# Reshaping a nanobody against a PilZ domain-containing protein

The target, a PilZ domain-containing protein from Pseudobdellovibrionaceae: MAAQPQRPASVRRRFPRRIFRRGIGVLSAGKYFIATGCEIGEGGVSFTTDTSIRIGGLVVLSFQIPDGQFISVRAEVRNEAKNNEGHLNYGTAFETVSFERKREIRNFVTNRPESEI

The starting binder, a 123-residue nanobody: QVQLQESGGGLVQPGGSLRLSCAASGDFSSMKIVGWYRQAPGHQRELVAVKPSFGIAVYTESVKGRFTISRDNARKMVYLQMNSLKPEDTAVYYCNANEGFGVIDPNSPYGYWGQGTQVTVSS

Modelled complex:
Amino acid sequence: MAAQPQRPASVRRRFPRRIFRRGIGVLSAGKYFIATGCEIGEGGVSFTTDTSIRIGGLVVLSFQIPDGQFISVRAEVRNEAKNNEGHLNYGTAFETVSFERKREIRNFVTNRPESEI
Amino acid sequence: QVQLQESGGGLVQPGGSLRLSCAASGDFSSMKIVGWYRQAPGHQRELVAVKPSFGIAVYTESVKGRFTISRDNARKMVYLQMNSLKPEDTAVYYCNANEGFGVIDPNSPYGYWGQGTQVTVSS
Repeated sequence: MAAQPQRPASVRRRFPRRIFRRGIGVLSAGKYFIATGCEIGEGGVSFTTDTSIRIGGLVVLSFQIPDGQFISVRAEVRNEAKNNEGHLNYGTAFETVSFERKREIRNFVTNRPESEI
Repeated sequence: QVQLQESGGGLVQPGGSLRLSCAASGDFSSMKIVGWYRQAPGHQRELVAVKPSFGIAVYTESVKGRFTISRDNARKMVYLQMNSLKPEDTAVYYCNANEGFGVIDPNSPYGYWGQGTQVTVSS
């Protein structure tokens, strides 16, 4: 596994991601809870929670990029996995994000310090 | 522990505005999340607005852009500014505060609740 290059089938993401360990407010099916972020990229964010969420469902996510503005965005839940601690990990894809918010996320991702690699 | 008391409801014409207030007594500083919920006749209680201490408010889609939740820690108050009111906003409005544990589900109430205040929007 190249730290970067991989076999052909490894290219699943078009954009890089960065570790994002911030609280994420989740509004799902009329219920609200705080999840723990995992990774963020231009196209979406992942988080862990103990609350089951429907794959394919739409949620409203709210969070803040460090030193950035608070972001509220609609996202589709794309996948679920159980982590090593038994918590649920969800990947989501943003439905619509303004150009300015995409740029803030991209800047955060590209300014990743080496300590996070 | 906190006790919550809503006020500011009333009768208003479509397009009008109201500001709901929720006065807290007790340990309000321990409340990590505040919110407003409503229940119309024949309907289940639904989330209107939720504001965590460390983030921005989240609103149900039907009120986004018209309603604004706010919190004043010094006065121990939670507010809901309601603009451009519509007949479908008619409901009893409830204030909620909680310590931020678990899922906030309108149909399985968690945390501390007020008694409610009636908002009626009619022509």

The site lay mostly on target strands, presenting L27, Y32, F33, I34 and V60, with F70 in a loop. The nanobody met it with all three CDR loops and two framework residues. Two salt bridges joined binder E61 to target R74 and binder D105 to target K31. Numbering is sequential along each chain and follows no antibody scheme.

All structures and outcomes here were predicted computationally, and none was tested by experiment. Each candidate carried one or two swaps in the binder and was compared with the reference, the best design up to that point.

## Candidate 1: I56→A

With I56→A in CDR2, predicted binding was stronger. The isoleucine had rested against target S62 and F70. Alanine kept the F70 contact, added target I71 and S72, and formed a hydrogen bond from its backbone to S62. The smaller side chain probably let the loop settle closer.

Elsewhere, binder I33, K51 and P52 gained contacts with target I34, F70 and Y32 respectively, while binder L47 lost target L27. This candidate became the reference.

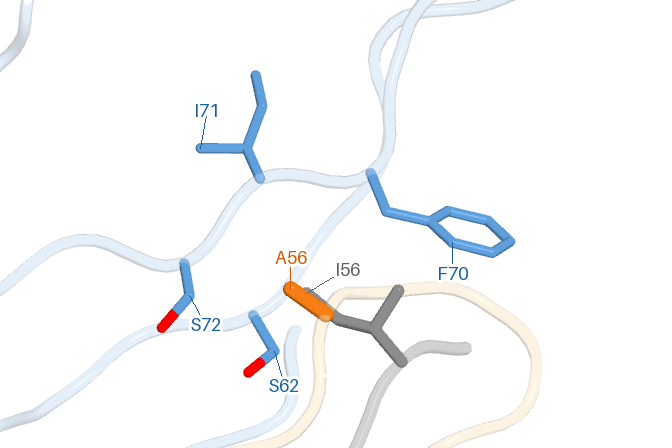
I56→A beside target S62, F70, I71 and S72, with the old side chain gray, the new one orange and target residues blue. Here and below, any dashes link polar atoms that lie close in one sampled model; the text goes by what most predictions agree on, which may be fewer bonds.

## Candidate 2: F54→Y/A57→P

The CDR2 pair F54→Y/A57→P made predicted binding much weaker. F54 had covered target G23, I24, G25 and I34 and shared a backbone hydrogen bond with Q64. Tyrosine retained only G23 and I34. Position 57 went from grazing target S72 to a backbone hydrogen bond with it, but binder K51 and P52 lost their new contacts.

The hydroxyl may have suited this nonpolar patch poorly, or proline may have distorted the loop. Neither swap was kept.

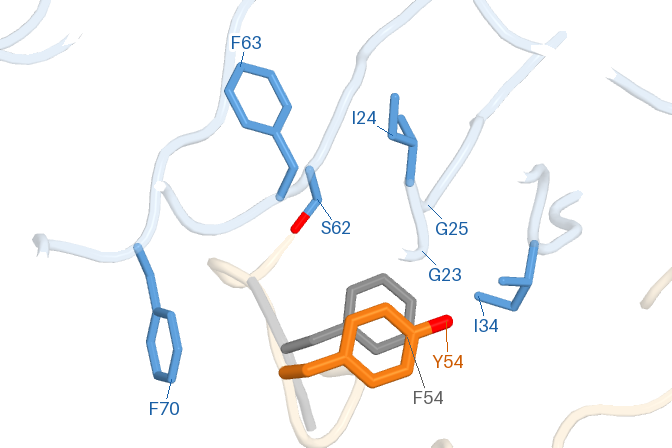
F54→Y near target G23, I24, G25 and I34.

## Candidate 3: G55→T/V58→A

G55→T/V58→A, also in CDR2, strengthened predicted binding. G55 had only brushed target S62, F63 and F70. Threonine lay against S62 and F63 and hydrogen-bonded to the F63 backbone, as a short hydroxyl-bearing side chain can.

V58 had touched target L27, Y32 and V60, whereas alanine reached only L27. Binder L47 regained L27, K51 lost target F70, and F54 lost target I24 and G25. The new hydrogen bond may have outweighed these losses, although neither swap was tested alone. Both entered the reference.

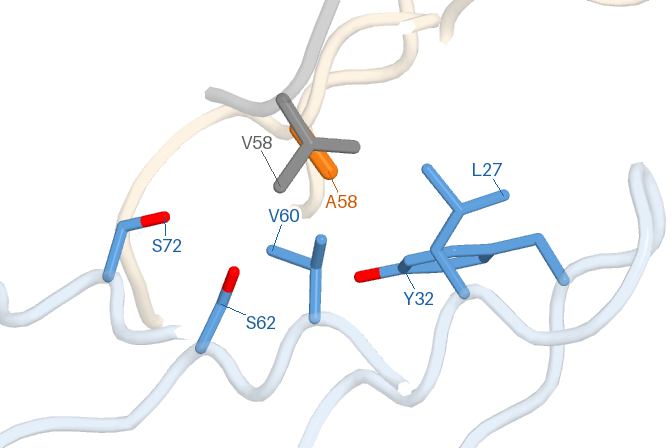
V58→A near target L27, Y32 and V60.

## Candidate 4: I33→V

After I33→V in CDR1, predicted binding was far weaker. Binder I33 had leaned on target Y32 and I34, and with valine no reliable placement of the nanobody emerged. Removing one carbon may have loosened this hydrophobic contact, but the contacts did not explain so large an effect. The reference stood.

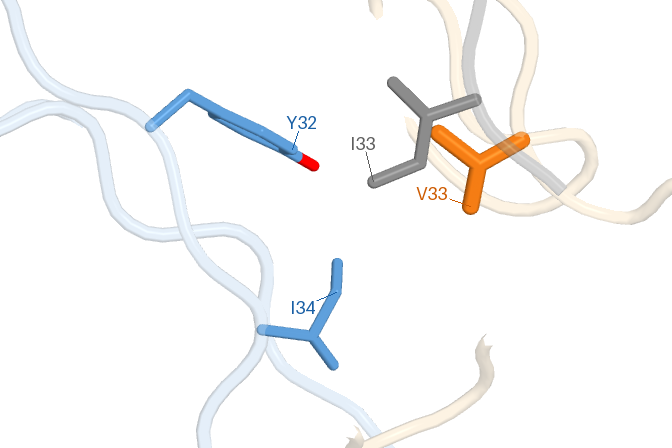
I33→V beside target Y32 and I34.

## Candidate 5: F54→D/G102→Y

Predicted binding fell sharply with F54→D/G102→Y, and the arrangement of the complex became uncertain. In CDR2, aspartate put a charge where a ring had covered target G23 and I34. In CDR3, tyrosine added bulk where glycine had skimmed target Y32 and F33. Either could have been responsible, and both were discarded.

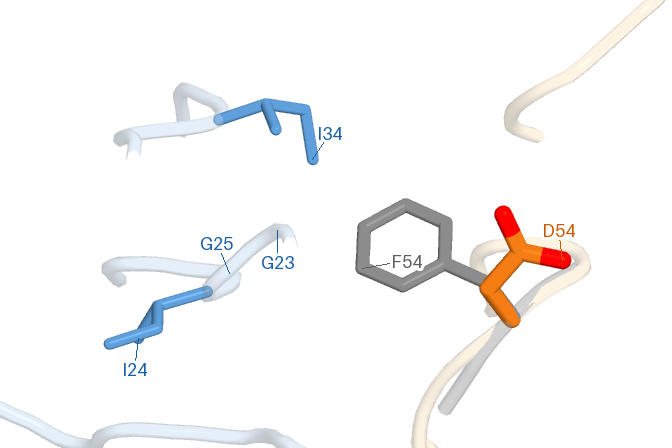
F54→D overlaid on the reference pose, with target G23, I24, G25 and I34.

## Candidate 6: I33→V/F101→K

I33→V/F101→K gave stronger predicted binding. Valine kept the contact with target Y32 but not I34, and binder F54 recovered target I24. Position 101 in CDR3 made no lasting contact with the target as either residue.

Only F101→K separated this design from candidate 4, so lysine made the difference when valine was present. The contacts did not show how; it may have altered the shape of CDR3. The cost of I33→V evidently depended on context, and the pair was carried forward.

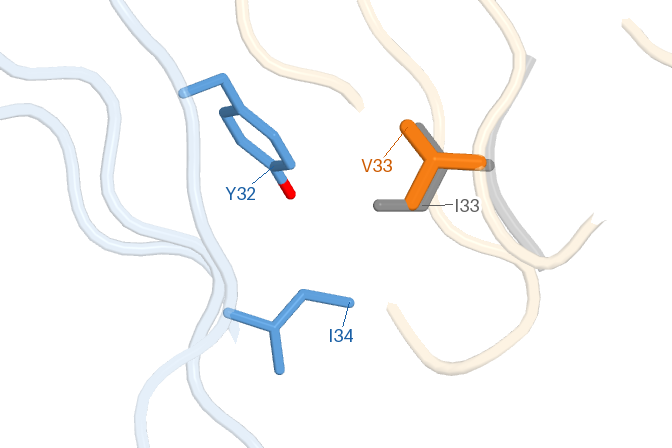
I33→V with target Y32 and I34.

## Candidate 7: A56→S/G102→D

A56→S/G102→D left predicted binding much weaker. A56 had touched target F70 and S72 and hydrogen-bonded through its backbone to S62. Serine kept F70 and bonded to the target I71 backbone, but lost S62 and S72. D102 grazed only target Y32, where glycine had also brushed F33.

Serine may have pulled CDR2 out of position, or aspartate may have disturbed CDR3. The reference was unchanged.

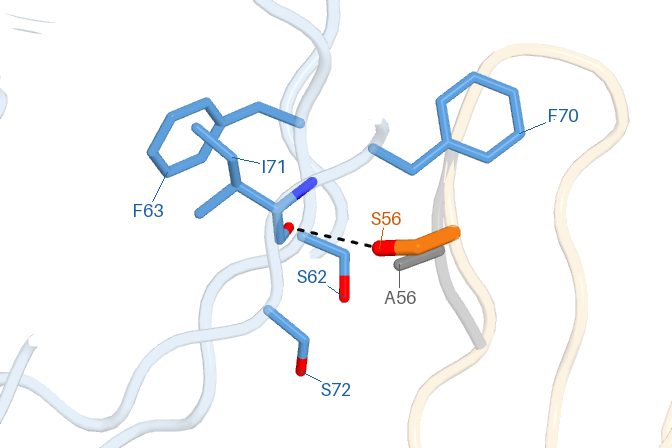
A56→S among target S62, F63, F70, I71 and S72.

## Candidate 8: P52→V/Y59→S

With P52→V/Y59→S in CDR2, predicted binding dropped steeply. P52 had sat against target Y32, and Y59 had lightly touched target L27. The variant had no dependable bound position. Proline restrains the backbone and often stacks against aromatic rings, so its loss was a plausible cause, as was removing the large tyrosine. Neither swap was retained.

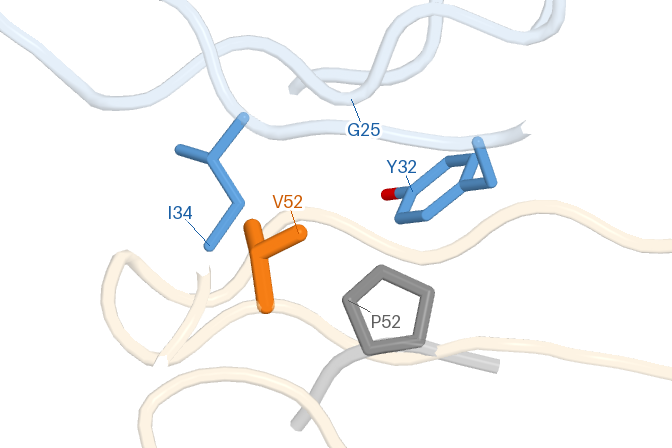
P52→V near target G25, Y32 and I34.

## Candidate 9: G100→I/D105→I

The CDR3 swaps G100→I/D105→I greatly weakened predicted binding. G100 had just reached target I34, while D105 had lain against target K31 and formed a salt bridge with it. Isoleucine could not pair with that charge, and at position 100 it may have crowded the loop. No trustworthy complex was obtained, and the reference stayed.

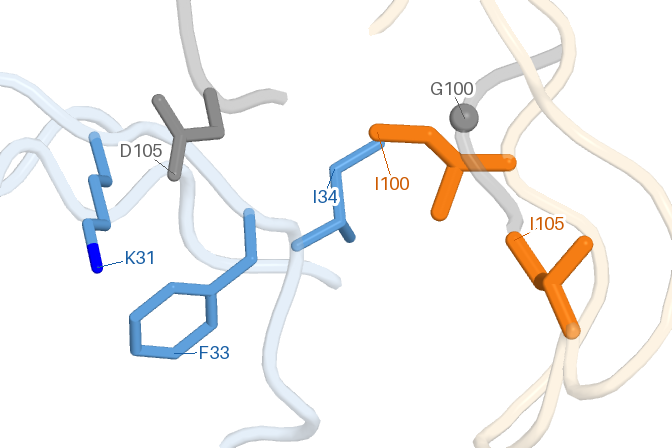
G100→I/D105→I overlaid on the reference pose, with target K31, F33 and I34.

## Candidate 10: V50→I

For V50→I in CDR2, predicted binding was far weaker. Both residues touched target Y32, but with isoleucine present, binder V33 lost its own contact with that ring. The extra carbon probably upset a close fit shared by several binder residues. Valine was retained.

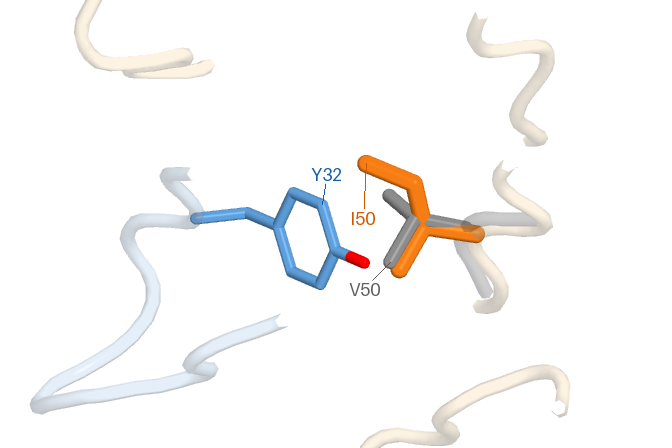
V50→I beside target Y32.

## Candidate 11: F54→G/T55→G

F54→G/T55→G caused a large loss in predicted binding and left the binder's placement unresolved. It removed both the ring covering target G23, I24 and I34 and the threonine that touched S62 and hydrogen-bonded to the F63 backbone. Consecutive glycines probably also made CDR2 more flexible. The pair was set aside.

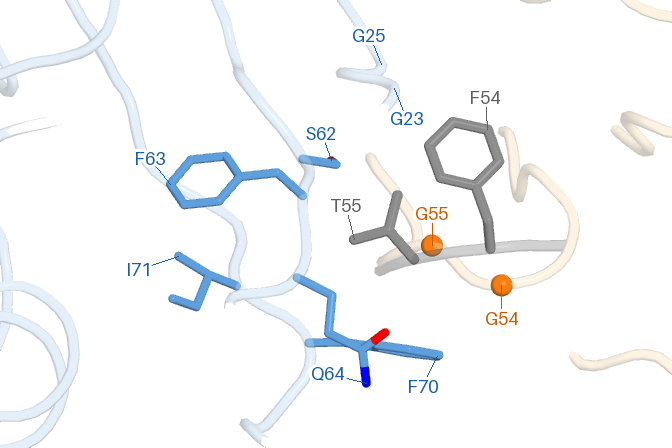
F54→G/T55→G overlaid on the reference pose, near target G23, G25, S62, F63 and Q64.

## Candidate 12: G102→W

Predicted binding was much weaker with G102→W. Glycine had made only glancing contact with target Y32 and F33, yet tryptophan yielded no credible docking. Tyrosine and aspartate had also fared badly here in pairs, and this candidate isolated the position. CDR3 may have needed a backbone shape or tight clearance that only glycine readily allowed. The reference kept G102.

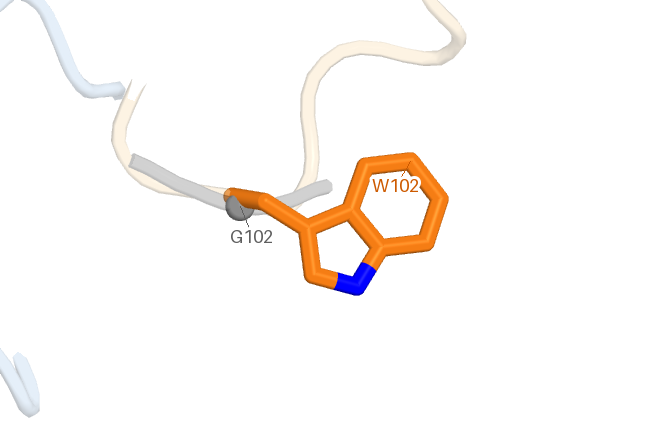
G102→W, with no target residue close enough to be drawn.

## Candidate 13: G100→V/D105→F

G100→V/D105→F sharply reduced predicted binding, and the complex could not be placed with confidence. As in candidate 9, a branched residue replaced the glycine near target I34, and a hydrophobic one replaced the charged partner of target K31. Because both positions changed each time, their effects could not be separated. The reference held.

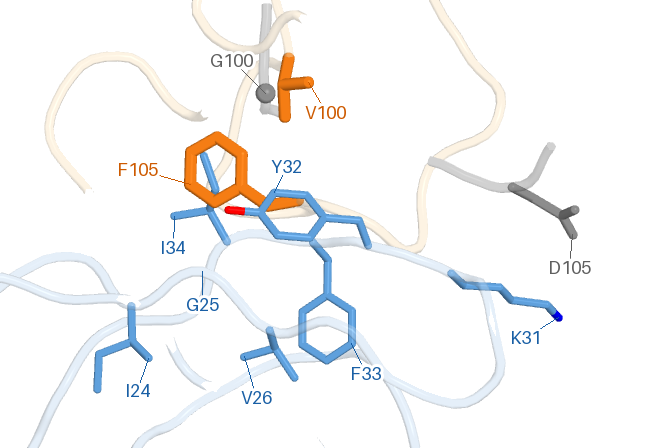
G100→V/D105→F overlaid on the reference pose, near target K31, Y32, F33 and I34.

## Candidate 14: F54→Y/I104→K

With F54→Y/I104→K, predicted binding was far weaker. F54 had covered target G23, I24 and I34. I104 in CDR3 had held target Y32 through both packing and a hydrogen bond between backbones. Lysine could in principle keep that bond, but it brought a positive charge near target K31, while tyrosine again added a hydroxyl to a nonpolar patch. No convincing bound structure showed which mattered, and both were dropped.

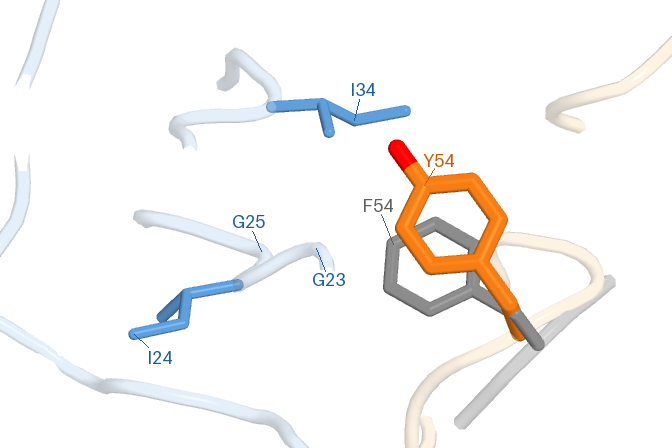
F54→Y overlaid on the reference pose, with target G23, I24, G25 and I34.

## Candidate 15: K51→V/E99→P

K51→V/E99→P produced stronger predicted binding. K51 in CDR2 had only grazed target F70, and valine made no consistent contact. Position 99 in CDR3 had no stable contact before or after, so the interface offered no direct explanation. Valine favors strand conformations and proline limits backbone motion, so either may have steadied its loop. This candidate became the reference.

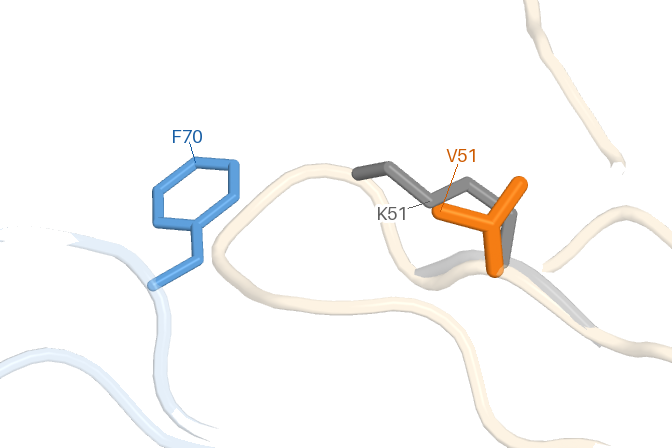
K51→V near target F70.

## Candidate 16: A57→G/P106→V

A57→G/P106→V left predicted binding essentially unchanged. Position 57 in CDR2 brushed target S62 and S72 with either residue. In CDR3, valine lost proline's faint contacts with target G30 and K31, and binder A56 also lost target S72. These contacts appeared to be peripheral, and the reference was kept.

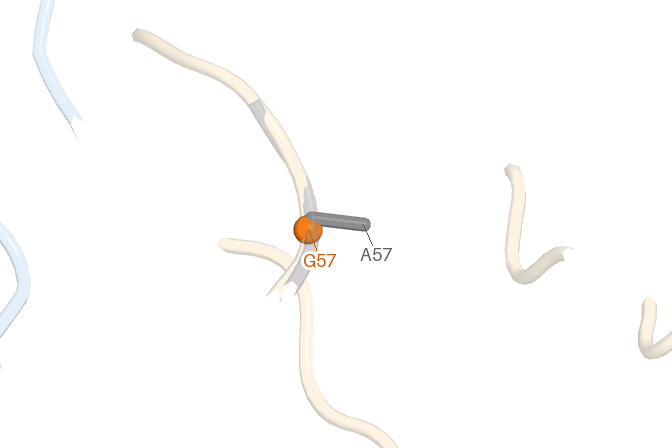
A57→G, with no target residue near enough to be shown.

## What the target asks of a binder

The best design was candidate 15: QVQLQESGGGLVQPGGSLRLSCAASGDFSSMKVVGWYRQAPGHQRELVAVVPSFTAAAYTESVKGRFTISRDNARKMVYLQMNSLKPEDTAVYYCNANPGKGVIDPNSPYGYWGQGTQVTVSS

It carried I33→V/K51→V/G55→T/I56→A/V58→A/E99→P/F101→K. Its predicted binding was far stronger than that of the starting nanobody, and its interface was modelled with confidence.

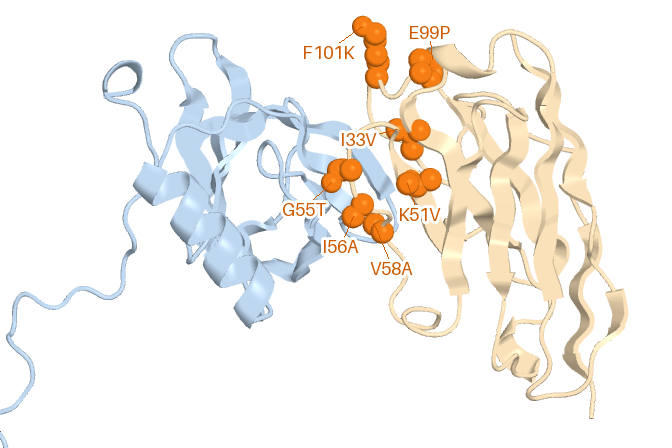
The final complex, with the target pale blue, the binder pale orange and side chains that differ from the start as orange spheres.

The predictions favor closely fitted nonpolar side chains around target Y32, supplied by binder V33, V50, P52 and I104, with I104 also bonding backbone to backbone. Binder V33 touched target I34 again in the final design, and V103 lay against target K31 and T51.

In CDR2, they favor phenylalanine at 54 over target G23, I24 and I34, threonine at 55 to reach the target F63 backbone, and a small alanine at 56 against target S62 and F70 to S72. Binder L47 and A58 covered target L27. Acidic side chains at binder 61 and 105 matched target R74 and K31, although neither salt bridge was tested alone.

The clearest things to avoid are extra bulk at binder positions 50 and 102, and V33 without K101. Replacing F54, P52, G100, I104 or D105 also looks risky, though that evidence came only from paired swaps. Finally, the predictions favor attention to residues outside the interface, since gains accompanied swaps at 51, 99 and 101 that made no direct contact of their own.